The target is Rpo4, a subunit of the DNA-directed RNA polymerase of the archaeon Ignisphaera, possibly represented here by a single domain. The site combines helical surface with neighbouring loops, and the binder is a nanobody. All structures and effects on binding come from computational prediction, not measurement.

Target sequence: MAYEVLEFHDIPNAVAKKLLEKYFQKLGGNVSELARAVMEYLDRVVKCDEDVAEELYNELKKYGFKEASISMILNIIPQSIDELKTLLVFEESIPDENVLKGIVEEINRSCSGKKA

Starting nanobody: DVQLVESGGGSVQAGGSLRLSCAASGKISGIHVMGWFRQAPGKEREGVAAGYRFLSTPYYADSVKGRFTVSLDNAENTVYLQMNSLKPEDTALYYCAAAPPTYSMELRPEDVDYWGQGTQVTVSS

Predicted complex (target, then binder):
Amino acid sequence: MAYEVLEFHDIPNAVAKKLLEKYFQKLGGNVSELARAVMEYLDRVVKCDEDVAEELYNELKKYGFKEASISMILNIIPQSIDELKTLLVFEESIPDENVLKGIVEEINRSCSGKKA
Amino acid sequence: DVQLVESGGGSVQAGGSLRLSCAASGKISGIHVMGWFRQAPGKEREGVAAGYRFLSTPYYADSVKGRFTVSLDNAENTVYLQMNSLKPEDTALYYCAAAPPTYSMELRPEDVDYWGQGTQVTVSS
């Protein structure tokens, strides 16, 4: 069997959790010990609802941010403009502070539904 | 492509109000900013207000703050401009504009992907 990687994407933990849940549904519950351990880890570390995080990921991509930056943003859930700036250090340019403030506010508003 | 259809322009006396609307149709998936520009005779086109699909805080030019309110209806892909306390200096051709996300809250003409045809607002003394 031969295959090739056509593309890959850095994704936040919440999106990885969503994708793995769909995969488990296809398997009908017959999952490896490793896969179960990965799910247990994701359940512990995900800070934002996975459906909300997926929507936020797609919105942030439209700003042209690198996927790695977006993944860090959605794993960390920055609480301030300064925290957000530290997660954008690898970007060639960043938005003005009033746009950054809006991004912080919207991420926190959307994720305020709290992961149980 | 995206089509922008404006309505709501007209003539009003100073101190009056008008409400502009602009509906977007077509391939709107890349449109995240919708807003309004205006151009008075002999002047450059200037940004008036902008609303954002993702950001909750709109942008306003200083000259209209407190008098104009922009709102964006994401379900109808329609941007509105409520213009209150109108002054003769607000007389202009008002253009609907649509753009992808920008790095500044101020929407500049060079950031705009799609323009409406414009609707005239005339404010008499």
């Amino acid at each position: 069997m031969a295959y090739e990687v056509l593309e890959f994407h850095d994704i936040p933990n919440a999106v990885a959790k969503k994708l793995l849940e769909k995969y488990f549904q296809k398997l009908g519950g017959n999952v490896s010990e490793l896969a179960r351990a990965v799910m247990e880890y994701l359940d512990r570390v995900v800070k934002c609802d996975e459906d909300v995080a997926e929507e936020l990921y797609n919105e942030l991509k439209k700003y042209g941010f690198k996927e790695a930056s977006i993944s860090m943003i959605l794993n960390i859930i920055p609480q301030s403009i300064d925290e957000l700036k530290t997660l954008l250090v690898f970007e060639e340019s960043i938005p003005d502070e009033n746009v950054l403030k809006g991004i912080v506010e919207e991420i926190n508003r959307s994720c305020s539904g709290k992961k149980a | 492509d995206v089509q922008l259809v404006e309505s709501g322009g007209g003539s009003v006396q100073a101190g009056g109000s008008l409400r502009l609307s602009c509906a977007a149709s077509g391939k709107i998936s890349g449109i995240h900013v919708m807003g309004w520009f205006r151009q008075a005779p002999g002047k450059e086109r200037e940004g008036v207000a902008a609303g954002y699909r993702f950001l909750s805080t709109p942008y306003y030019a200083d000259s209209v703050k407190g008098r104009f309110t922009v709102s964006l209806d994401n379900a109808e892909n329609t941007v509105y401009l409520q213009m209150n306390s109108l002054k003769p200096e607000d007389t202009a051709l008002y253009y609907c504009a649509a753009a992808p996300p920008t790095y500044s809250m101020e929407l500049r003409p060079e950031d705009v992907d799609y323009w409406g045809q414009g609707t005239q607002v005339t404010v008499s003394s």

The site's helical part includes target E55, E59, L60, K62, Y63, V99, G102, I103 and E106, while its loops supply F65 and S93 to D96. Numbering is sequential along each chain. Every replacement is made in the nanobody, on the best design so far, called the incumbent.

Problem: The starting design has no reliable modelled pose. What does G30->D in CDR1 do?

Solution: It is predicted to improve binding greatly and becomes the incumbent. D30 makes no stable contact with the target, so contacts do not explain the gain. Replacing a flexible glycine may influence the loop's shape.

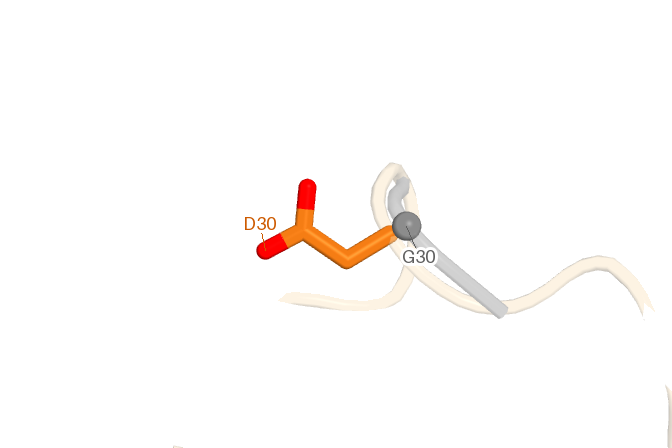
G30->D, with no target residue near enough to draw; close-ups show old side chains in gray, new ones in orange and target residues in blue. These views use one predicted model apiece and draw its polar contacts as dashes; a bond that most other predictions lack is treated as absent in the text.

Problem: How does T102->P/Y103->H in CDR3 fare?

Solution: The mutant scores below the incumbent. Binder Y103 lies against target F65, S93, I94 and P95. The smaller histidine gives up the F65 and S93 packing, though it hydrogen-bonds to the I94 backbone and keeps the main-chain bond to target D96. Binder P102 rests on target Y63 and binder S104 reaches D96, apparently without compensating.

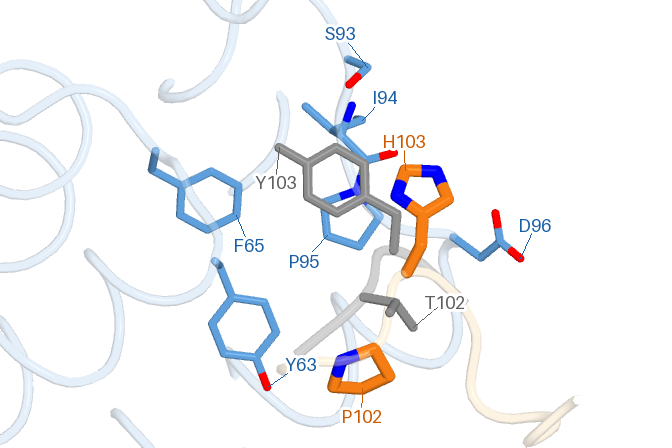
T102->P/Y103->H beside target Y63, F65 and S93 to D96.

Problem: What about F54->M/T102->P/Y103->H, which also alters CDR2?

Solution: It is predicted to impair binding severely, leaving no dependable pose. Binder F54 normally covers target L56, E59, L60, Y63, I103 and E106. Only its replacement distinguishes this mutant from the previous one, suggesting that the ring supports an interface already weakened in CDR3.

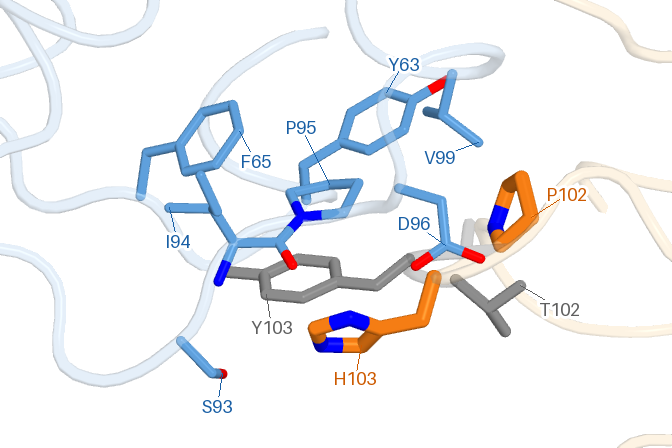
T102->P/Y103->H with target Y63, F65, S93 to D96 and V99.

Problem: What is the effect of T102->P alone?

Solution: It scores below the incumbent. Like threonine, the proline only grazes target Y63 and V99, and now also P95, but binder Y103 loses its packing on target F65. Proline's restricted backbone may shift that neighbour.

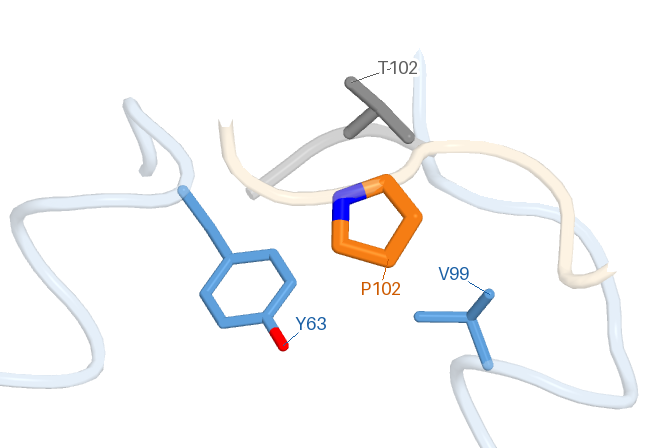
T102->P near target Y63 and V99.

Problem: How does L55->F in CDR2 compare?

Solution: Predicted binding is greatly impaired, and the model cannot place the nanobody reliably. Binder L55 sits on target G102 and I103. Glycine leaves a shallow hollow on a helix, which plausibly fits leucine better than a rigid ring.

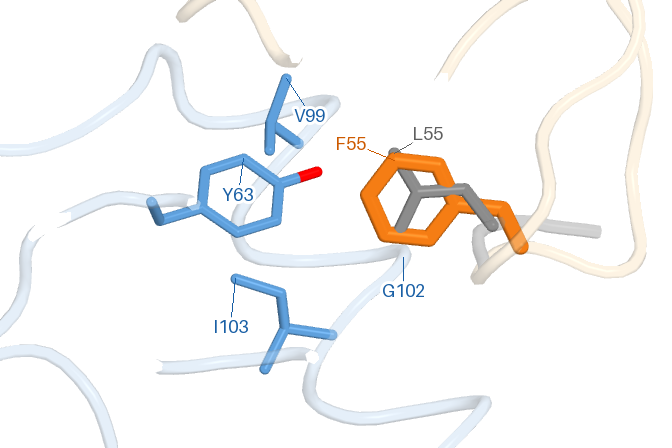
L55->F by target Y63, V99, G102 and I103.

Problem: What follows from S56->Q/Y103->H?

Solution: The mutant scores about level with the incumbent, which stays. Binder Q56 keeps serine's hydrogen bond to target E106. Binder H103 loses target F65 but hydrogen-bonds to S93 and the Y63 backbone, so polar bonds may offset the lost packing.

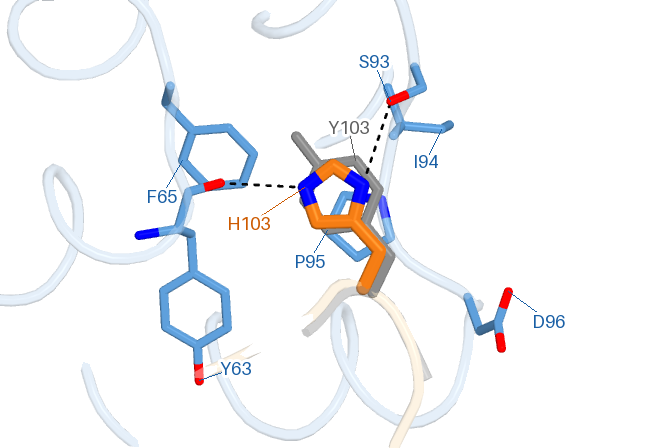
Y103->H among target Y63, F65 and S93 to D96.

Problem: Where does F54->M/Y103->H rank?

Solution: It scores below the incumbent. Binder M54 retains target L60, Y63 and E106 but loses L56, E59 and I103. Binder H103 leaves target F65 without forming side-chain hydrogen bonds. Either loss could contribute.

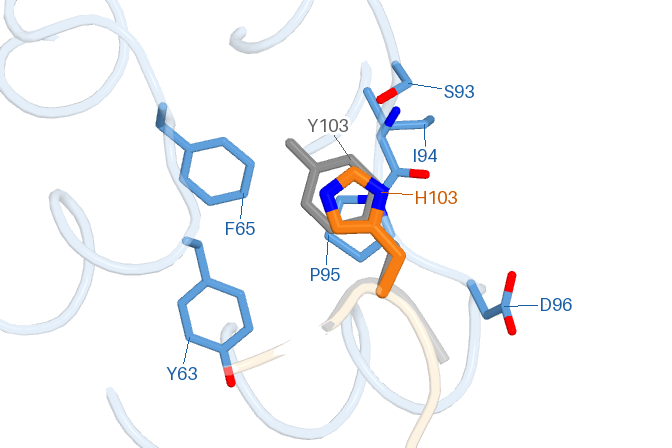
Y103->H facing target Y63, F65 and S93 to D96.

Problem: What does S56->Q/T102->P/Y103->H do?

Solution: It is predicted to impair binding. Binder Q56 lies against target R109 and makes no bond to E106. With P102 resting on target Y63, binder H103 bonds to the target I94 backbone instead of S93 and Y63. The same mutant without proline scored level, which implicates proline in this setting.

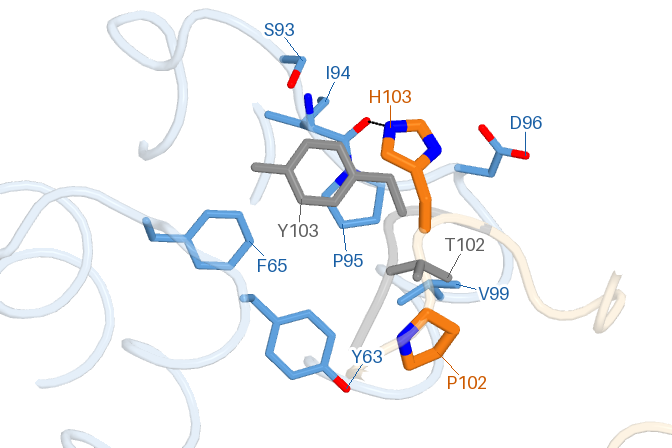
T102->P/Y103->H alongside target Y63, F65, S93 to D96 and V99.

Problem: How does T102->A/Y103->F perform?

Solution: This pair scores below the incumbent. Binder A102 brushes target Y63 and V99 as threonine does, while F103 keeps tyrosine's contacts and adds Y63. Both positions lose a hydroxyl, but the contacts offer no clear explanation.

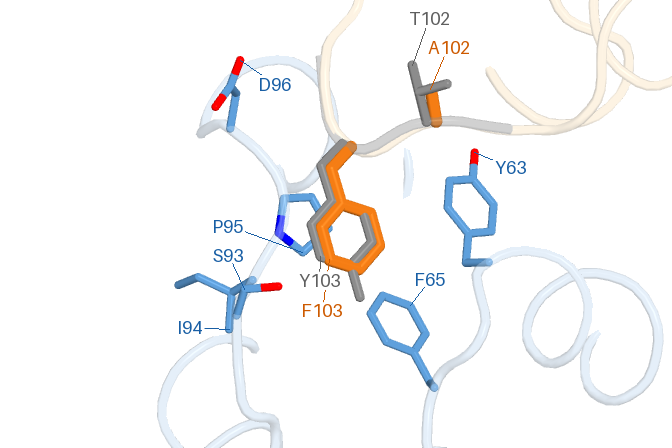
T102->A/Y103->F next to target Y63, F65 and S93 to D96.

Problem: What happens with F54->Y?

Solution: It scores far below the incumbent, with no trustworthy pose. The only addition is a hydroxyl. Among target L56, L60 and I103, that polar group may lack room or a hydrogen-bond partner.

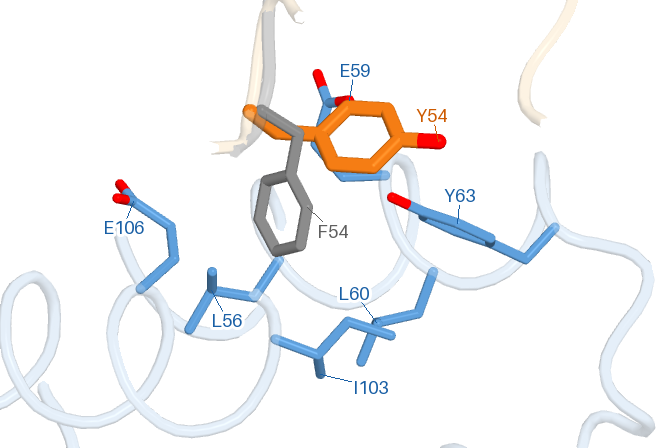
F54->Y overlaid on the incumbent's pose, with target L56, E59, L60, Y63, I103 and E106.

Problem: How does H32->G/F54->M/Y103->H, spanning all three CDRs, fare?

Solution: It is predicted to improve binding and becomes the incumbent. Binder H32 packed against and hydrogen-bonded to target K62, which glycine merely skims. Instead, the binder I31 backbone bonds to K62, and binder R53 forms a salt bridge with target E59 despite approaching the like-charged K62. Binder M54 covers target L60, I103 and E106, and binder H103 bonds to target S93 and the Y63 backbone.

Because F54->M/Y103->H alone scored lower, H32->G makes the difference here, perhaps by giving the loops room to settle.

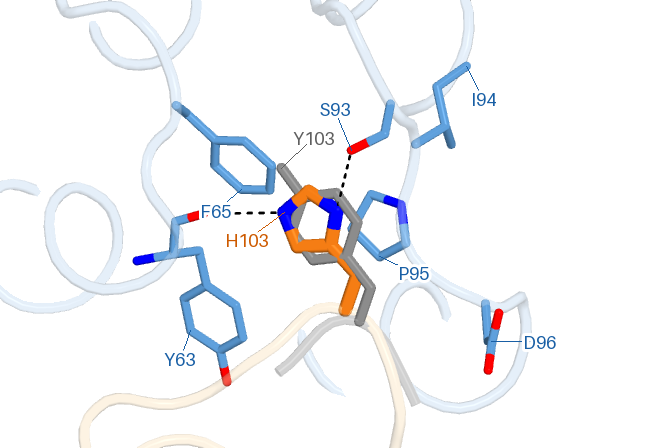
Y103->H with target Y63, F65 and S93 to D96.

Problem: What is the result of M54->Y/L55->W/P101->M?

Solution: A large impairment of binding is predicted, with no settled pose. The replacements disturb binder M54 on target L60, binder L55 on target V99, G102 and I103, and binder P101 on target K62 and Y63. Blame cannot be divided, though aromatic crowding would fit the earlier results at 54 and 55.

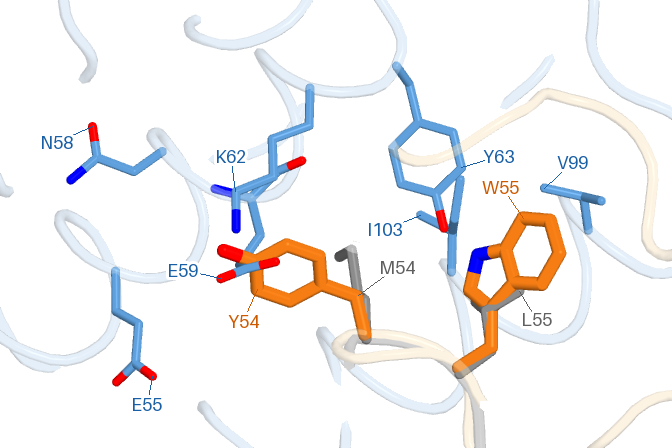
M54->Y/L55->W overlaid on the incumbent's pose, near target E55, E59, K62, Y63, V99 and I103.

Problem: How does L55->F behave in this incumbent?

Solution: It scores below the incumbent. The ring keeps target G102 and touches Y63 but loses V99 and I103, again suggesting that leucine better matches this surface.

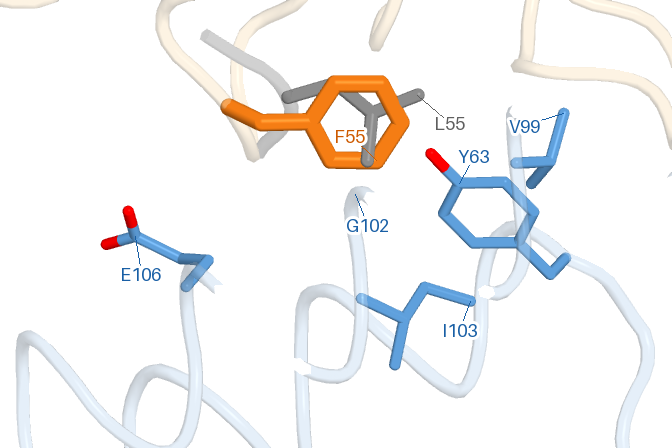
L55->F amid target Y63, V99, G102, I103 and E106.

Problem: What does M54->L/T102->P do?

Solution: The mutant scores above the incumbent and takes its place. Binder L54 keeps target L60 and E106 and trades I103 for E59. Binder P102 only grazes target Y63, and the binder S29 backbone loses a bond to target K62.

Both new residues are less flexible, which may help, but neither is isolated. Proline's earlier cost evidently does not rule it out once its surroundings change.

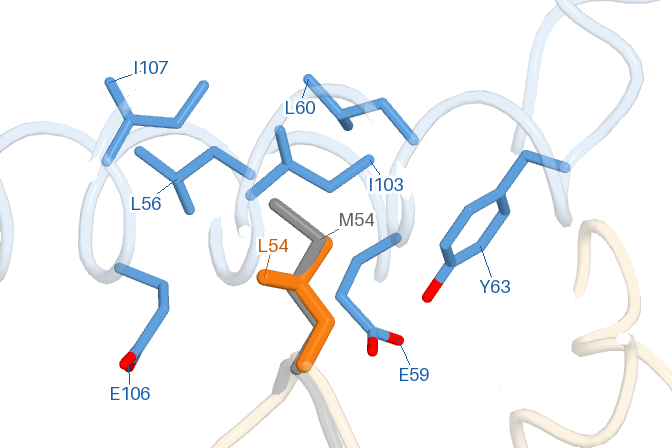
M54->L against target L56, E59, L60, Y63, I103, E106 and I107.

Problem: What comes of I31->T/S56->D?

Solution: It is predicted to impair binding. Binder T31 preserves the backbone bond to target K62, but binder D56 loses serine's light contact with target E106 and R109. Binder R53 loses its salt bridges to target E55 and E59, although binder L54 gains target Y63. Repulsion between aspartate and E106 could be displacing CDR2.

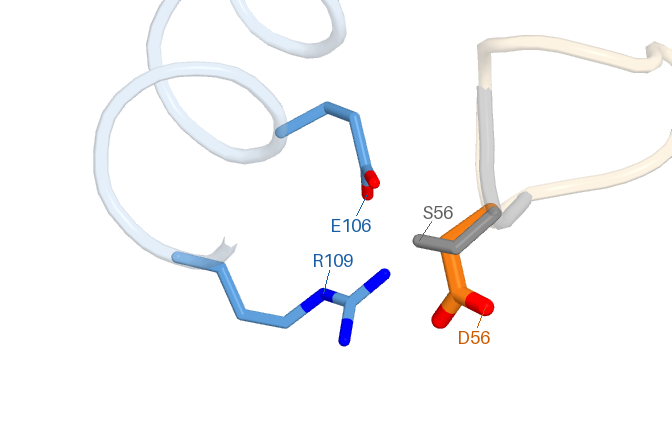
S56->D near target E106 and R109.

Problem: How does L54->F/H103->R/R108->K compare?

Solution: It scores far below the incumbent. Binder F54 regains its broad packing and binder S29 its bond to target K62, yet binder R53 loses its salt bridges. Binder R103 keeps target P95 and the D96 backbone bond but lacks histidine's bonds to S93 and Y63. Neither residue at binder 108 makes steady contact. The lost polar interactions may outweigh the extra packing.

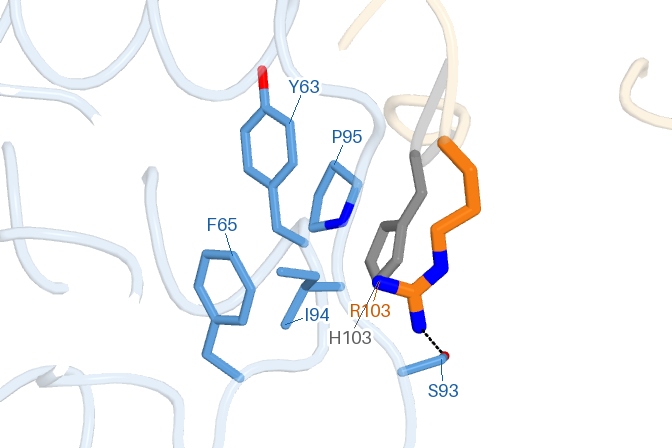
H103->R beside target Y63, F65, S93, I94 and P95.

Problem: What is the effect of D30->G?

Solution: Predicted binding is essentially unchanged, and the incumbent keeps D30. Either residue only brushes target K62, though with glycine binder R53 loses its bridge to target E55. The aspartate that mattered at the start seems dispensable in this background.

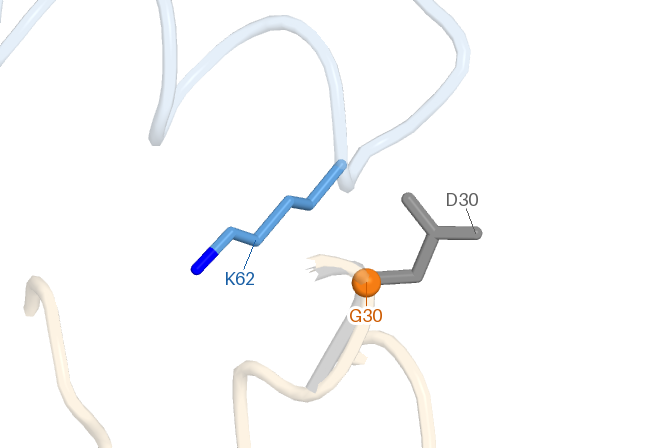
D30->G near target K62.

The best design overall carries G30->D/H32->G/F54->L/T102->P/Y103->H. It scores far above the start and has a confidently predicted interface.

Final nanobody: DVQLVESGGGSVQAGGSLRLSCAASGKISDIGVMGWFRQAPGKEREGVAAGYRLLSTPYYADSVKGRFTVSLDNAENTVYLQMNSLKPEDTALYYCAAAPPPHSMELRPEDVDYWGQGTQVTVSS

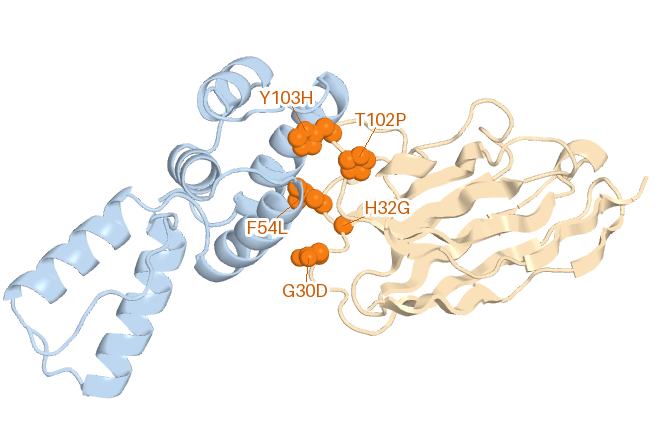
The final complex, with the target pale blue, the binder pale orange and side chains that differ from the start as orange spheres.

The predictions favor a hydrophobic CDR2 pair against the target's helices: binder L54 on target E59, L60 and E106, and binder L55 on target G102 and I103. Beside them, positively charged binder R53 bridges target E55 and E59. In CDR1, glycine at 32 is favored, with the I31 backbone bonding to target K62.

In CDR3, binder P101 packs on target K62 and Y63, and binder M105 on target N98 and V99. Position 103 suits a ring that lies on target P95 while its backbone bonds to D96, with histidine adding hydrogen bonds to S93 and the Y63 backbone.

The predictions argue against tyrosine at binder 54 and aromatic bulk at 55. Aspartate at 56 and arginine at 103 are also suspect, though seen only in combinations. Proline at 102 is costly beside the original Y103 and F54, and appears in a favored design only alongside G32, L54 and H103.